Student: Which surface does this nanobody cover? Its target is a contact-dependent growth inhibition system immunity protein from an unclassified Streptomyces.

Target: MNDLELSLEQIEGAPWPAPSDDDTRLVRTAHALRREPIGALDAEGLRLLISQDIGLDMLVPRAVTLLREDPLAEGDHYPGDLLGAVLEVPVDFWTRHRDLAAEVEQIAASVPPEDLFTPLPERIALFRTAVNR

Starting nanobody: QVQLQESGGGLVQAGGSLRLSCAASGTTISDDYTGWYRQAPGKEREFVAAIELLGSISYADSVKGRFTISRDNAKNTVYLQMNSLKPEDTAVYYCAVALLDDDTNRFRLYWGQGTQVTVSS

Modelled complex:
């Protein structure tokens, strides 16, 4: 689909002001990633934007695609940090996207407990609380 | 306001038993996640046992067969029965519940003050 060739900036139709010199590296990186084609975002790009609640409707489905192939896909921080970011998405997102919530539950359940280290077990428990209400 | 108060800790000889309680006020302990964690000096807090949504129970491998978590909804209290205690079980034990944080629209773990358990050899 052509959406993978578009950036979040293009899809949302809401350009952000250019970053200022005072902005942190995190803010400048988020601005830059919002201009990248969605299909070019790797695990770290997705992790960063999702953790900042940026572009969730477009990016969570992309993250789930990667997580189906590797539930412990790693950005820059630790194995499974992409899953960790997805698990912390606001409760209202899951209410609006019940099919994605079911996929994330299946992905989380597929990981042997011995491969789940902090913060994943806690985040899985909180995710289950959120989606089963 | 929400408060969790652990009790039942103390000094016990190896092989002994203790029963921890966590009484909640300002919220109802419901079918939501309720758990016990522990933290030894100089170490990170680690998972011990939980009752998850829908009633499933999980334990850390290090305590399986020795510890039992239970909940009494009428008393708004969660318990941890600890048997066959070892010096390695020495830690501050915390109870935790999952509560919705309306400001962030996310569930967060809310923690009690902790109760000290010391197991002597």

Tutor: It covers a mostly helical patch, spanning target residues Glu122 to Arg133 and Glu88 to Asp92, plus Asp53 in a loop. The binder's CDR3 supplies much of the contact. Numbering is sequential along each chain, without an antibody scheme. All structures and binding effects here are computed, not measured.

Student: What does D32T/R108V do?

Tutor: It is predicted to stabilize the complex and becomes the current lead. Binder Asp32 in CDR1 and Arg108 in CDR3 give up salt bridges to target Arg133 and Glu88, respectively. Thr32 only grazes target Thr129 and Arg133, and Val108 grazes Leu126. Those bridges seem dispensable, though the contacts don't explain the gain.

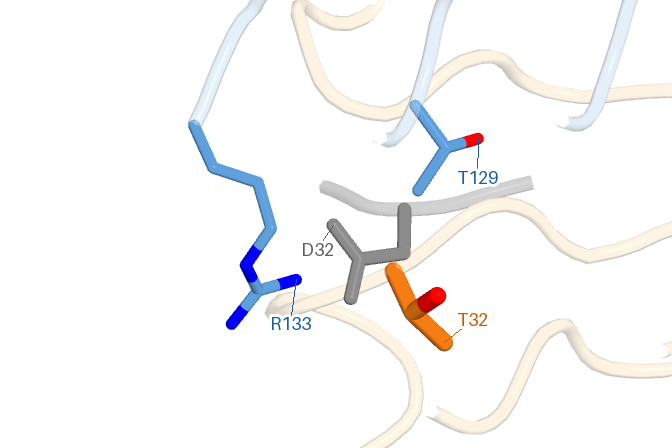
D32T beside target Thr129 and Arg133, with the old side chain gray, the new one orange and target residues blue. Each close-up shows one of several predicted models, with close polar atoms joined by dashes; the description keeps to bonds found in a majority of the models.

Student: And Y33D, also in CDR1?

Tutor: That is predicted to be strongly deleterious. Binder Tyr33 rests against target Ala125, whereas the variant has no reliable placement. Aspartate probably covers that nonpolar spot poorly.

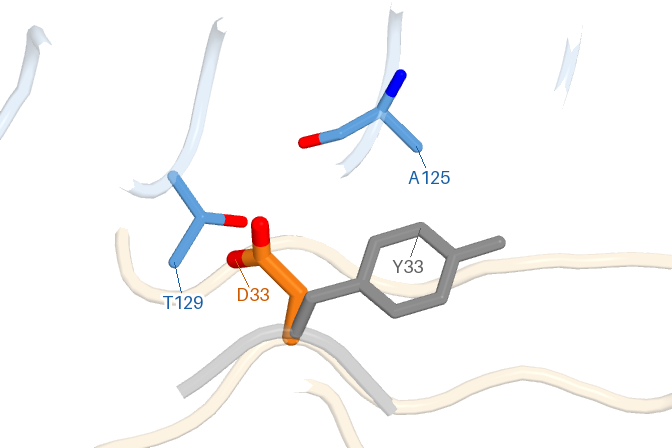
Y33D, overlaid on the lead's pose, near target Ala125 and Thr129.

Student: What about T104V/R106V/L109N in CDR3?

Tutor: The combination is predicted to be very damaging. In the lead, Thr104 skims target Pro90, and Leu109 lies against target Glu122 and Leu126. Binder Arg106 forms a salt bridge with target Asp53, hydrogen-bonds to Glu88's backbone and leans on Pro90. The variant's pose is uncertain, and no single substitution can be blamed.

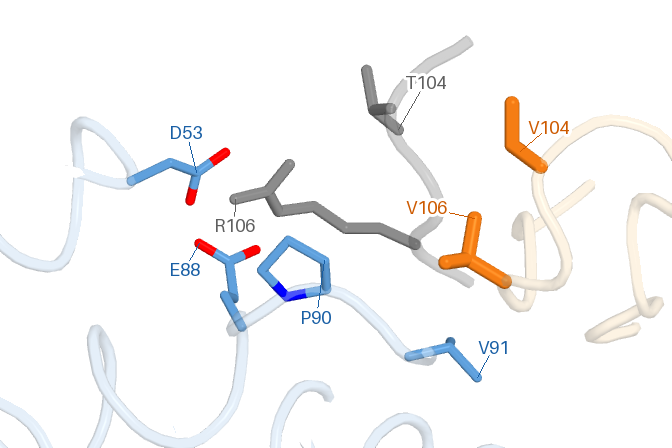
R106V and T104V, overlaid on the lead's pose, near target Asp53, Glu88 and Pro90.

Student: How does L53R/T104V fare?

Tutor: It is predicted to destabilize the complex greatly. Leu53 in CDR2 contacts target Asn132 and Arg133, while Arg53 keeps only Arg133, whose like charge may repel it. Val104 makes no lasting contact. Binder Arg106 also trades its previous contacts for packing and a salt bridge with target Glu88, which may contribute.

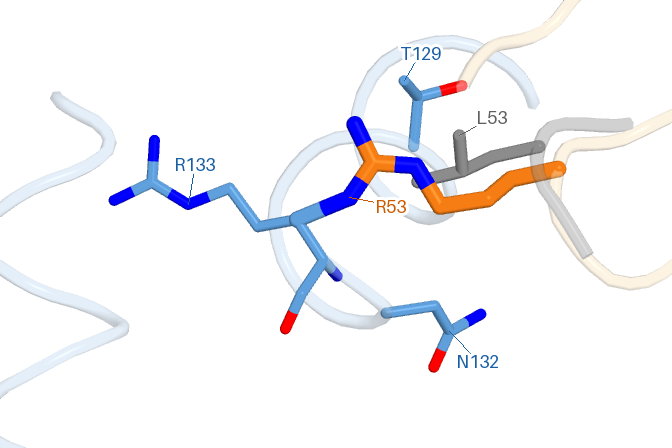
L53R with target Thr129, Asn132 and Arg133.

Student: And L109Y?

Tutor: This substitution is predicted to be highly deleterious. Leucine's packing against target Glu122 and Leu126 gives way to an uncertain pose. Tyrosine's hydroxyl may be hard to accommodate there.

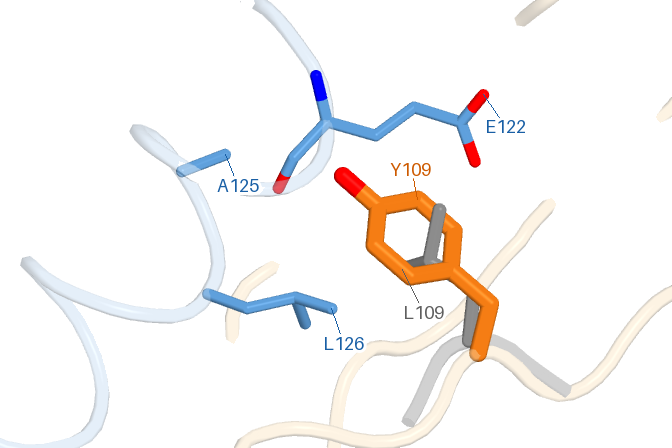
L109Y, overlaid on the lead's pose, near target Glu122 and Leu126.

Student: What happens with N105Y/R106Y?

Tutor: The pair is predicted to destabilize the complex severely. Asn105 in CDR3 nestles against target Pro90 and Asp92, hydrogen-bonds to Asp92 and pairs backbone to backbone with Val91. The variant cannot be placed with confidence. The rings may fail to reproduce the polar contacts of binder Asn105 and Arg106.

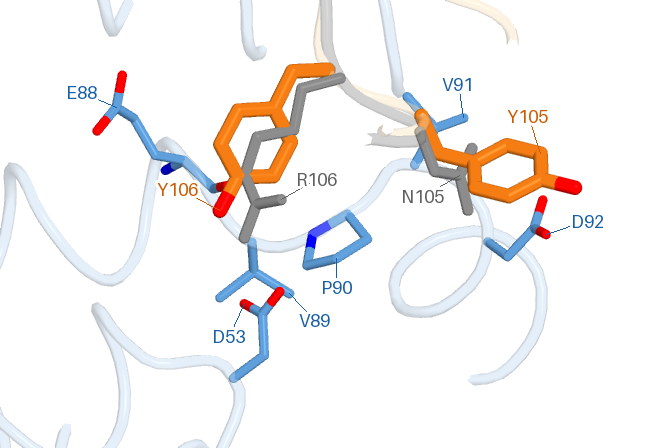
N105Y and R106Y, overlaid on the lead's pose, near target Asp53, Glu88 and Asp92.

Student: And R106S by itself?

Tutor: It is predicted to be very damaging. Serine keeps the hydrogen bond to target Glu88's backbone but loses the Asp53 salt bridge and Pro90 packing. This suggests that arginine's reach and charge matter.

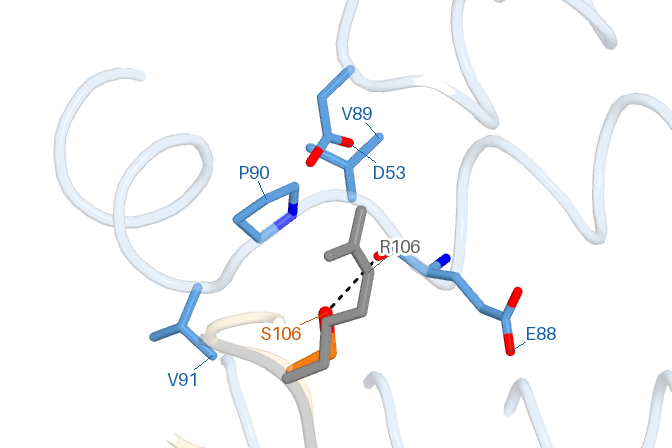
R106S with target Asp53, Glu88 and Pro90.

Student: What of N105T/F107L/L109R?

Tutor: Together they are predicted to be strongly deleterious. Phe107 in CDR3 sits among target Val91, Leu126, Thr129, Ala130 and Arg133. Leucine may underfill that site, and Arg109 would put charge beside target Leu126, but there is no dependable pose to check either idea.

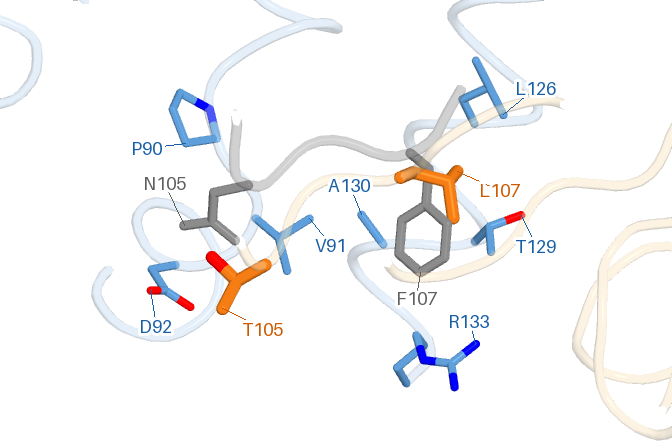
F107L and N105T, overlaid on the lead's pose, near target Val91, Asp92 and Leu126.

Student: What does N105T do alone?

Tutor: It is predicted to destabilize the complex. The backbone hydrogen bond to target Val91 survives, but the Asp92 hydrogen bond and the packing against Pro90 and Asp92 go. Threonine's shorter, branched side chain apparently cannot stand in for the amide.

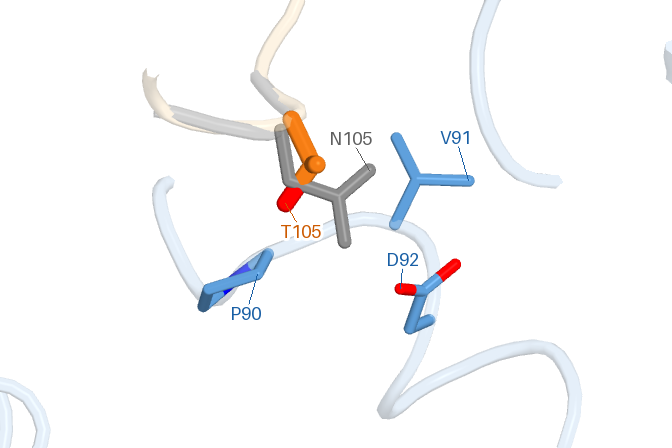
N105T with target Pro90, Val91 and Asp92.

Student: How about A98T/R106M?

Tutor: That variant is predicted to be severely damaging. Ala98 in CDR3 lightly touches target Leu126 and Thr129 in the lead, and the variant's arrangement is unresolved. Methionine is long but cannot form a salt bridge with target Asp53, although Thr98 may also be responsible.

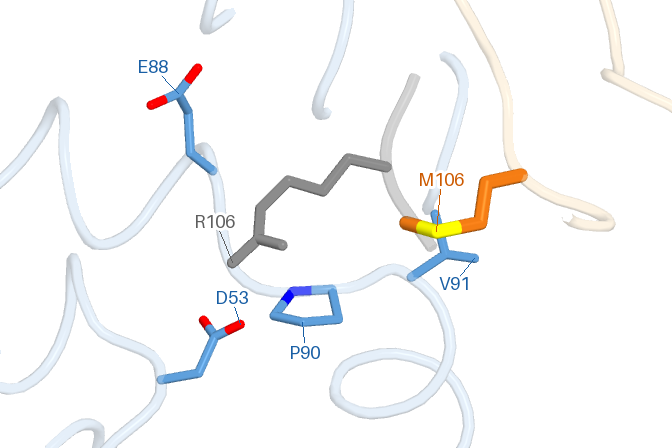
R106M, overlaid on the lead's pose, near target Asp53, Glu88 and Pro90.

Student: And E52L/L53Y/N105M?

Tutor: These are predicted to destabilize the complex sharply. Glu52 in CDR2 only brushes target Ala125 and Arg128, while binder Leu53 and Asn105 make firmer contacts. No trustworthy pose emerges. Losing asparagine's amide is one plausible cause.

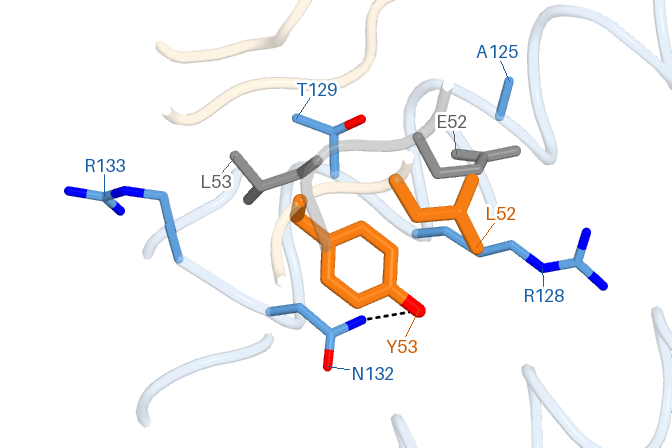
L53Y and E52L with target Ala125, Arg128, Asn132 and Arg133.

Student: What comes of L54I/A98V/N105K?

Tutor: It is predicted to be highly deleterious. Leu54 in CDR2 lies against target Asn132 in the lead, but the variant's contacts are uncertain. Valine might crowd the target helix, and lysine, despite a charge complementary to target Asp92, may not fit as asparagine does.

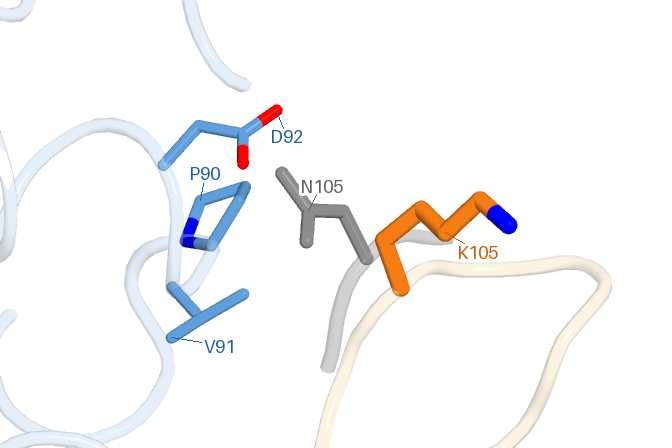
N105K with target Pro90, Val91 and Asp92.

Student: And T34V/F107Y/L109F?

Tutor: This variant is predicted to be beneficial and becomes the current lead. Position 34 in CDR1 has no stable target contact before or after. Tyr107 keeps phenylalanine's partners, and Phe109 still meets target Glu122 and Leu126. The larger side chains may fill these sites better, or Val34 may help the fold, but their effects aren't separated.

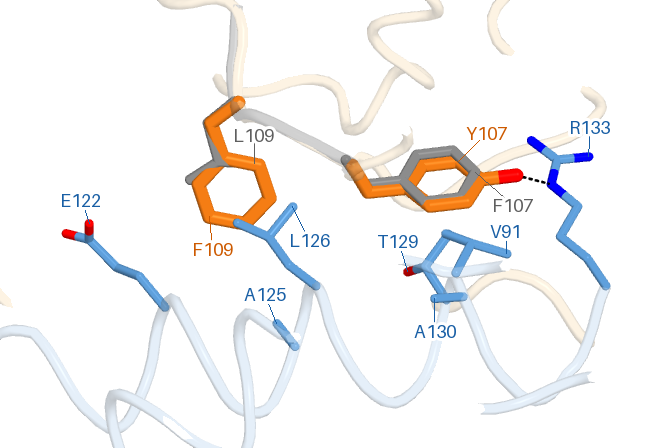
F107Y and L109F with target Val91, Glu122, Leu126 and Arg133.

Student: What about D31E/Y33F/F109Y?

Tutor: The set is predicted to be very damaging. Asp31 in CDR1 has no persistent target contact, Tyr33 covers target Ala125, and Phe109 meets target Glu122 and Leu126. As with L109Y, the pose becomes unreliable, which casts suspicion on Tyr109 without clearing the other substitutions.

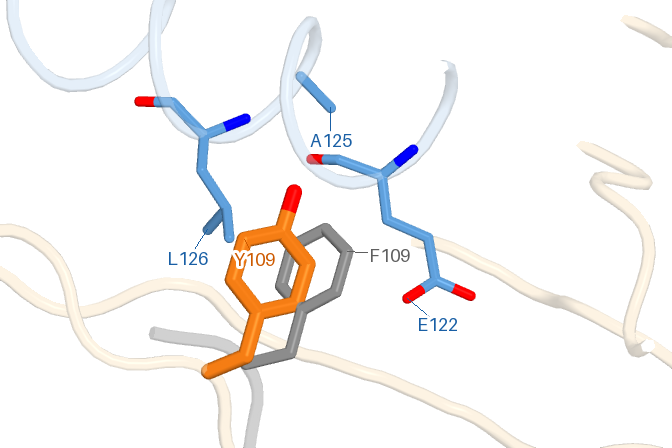
F109Y, overlaid on the lead's pose, near target Glu122 and Leu126.

Student: How does T32Y/Y107F/F109L do?

Tutor: It is predicted to destabilize the complex greatly. Position 32 still just grazes target Thr129, and positions 107 and 109 keep their partners, so the contacts leave the drop unexplained. The reversions may loosen the fit, but Tyr32 confounds that reading.

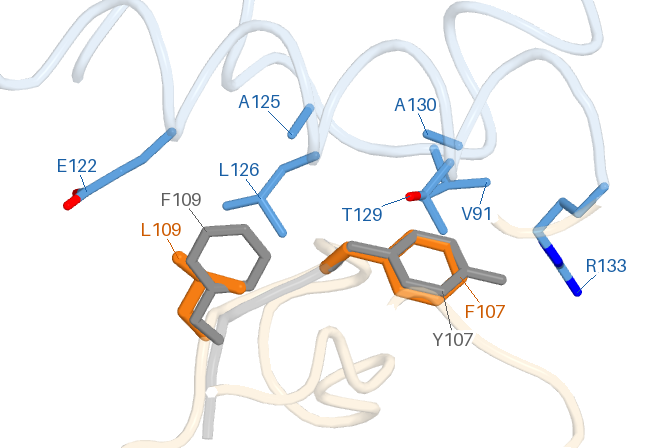
Y107F and F109L with target Val91, Glu122, Leu126 and Arg133.

Student: And L53I?

Tutor: Isoleucine is predicted to be advantageous, making this variant the current lead. It retains leucine's contacts with target Asn132 and Arg133 and adds Thr129. Branching closer to the backbone may suit the end of this helix.

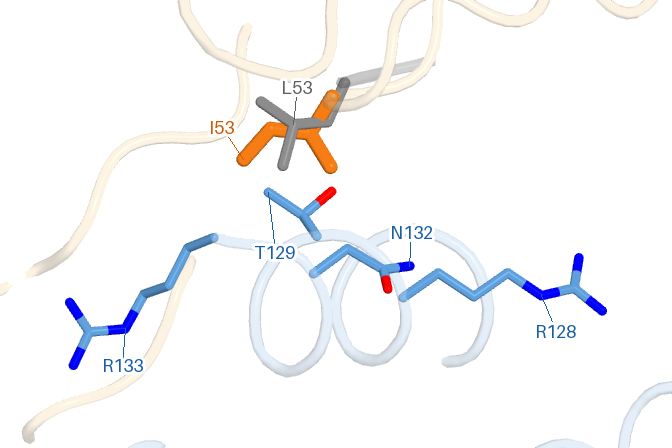
L53I with target Thr129, Asn132 and Arg133.

Student: Which design is best overall?

Tutor: The one carrying D32T/T34V/L53I/F107Y/R108V/L109F, predicted to form a far more stable complex than the starting nanobody.

Final nanobody: QVQLQESGGGLVQAGGSLRLSCAASGTTISDTYVGWYRQAPGKEREFVAAIEILGSISYADSVKGRFTISRDNAKNTVYLQMNSLKPEDTAVYYCAVALLDDDTNRYVFYWGQGTQVTVSS

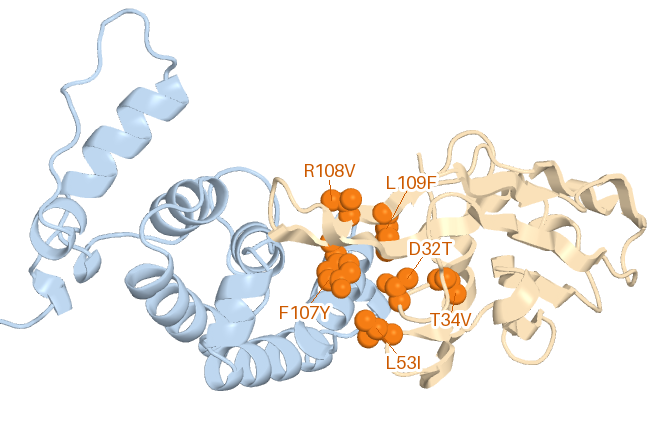
The final complex, with the target pale blue, the binder pale orange and side chains that differ from the start as orange spheres.

Student: So what does this target want from a binder?

Tutor: The predictions favor a CDR3 that combines specific polar contacts with aromatic packing. Binder Asn105 offers an amide beside target Pro90 and Asp92, and Arg106 a long, positive side chain that reaches target Asp53. Binder Tyr107 and Phe109 cover the surface around target Leu126, though their support comes only from combined substitutions.

Outside CDR3, they favor Tyr33 over target Ala125 and the branched, nonpolar Ile53 against target Thr129, Asn132 and Arg133. In the final model, framework Tyr37, Arg45 and Trp111 also engage target Glu122, but no variant tests them.

On the binder, the predictions argue against replacing Asn105 or Arg106, against aspartate at 33 and tyrosine at 109, and, less certainly, against arginine at 53.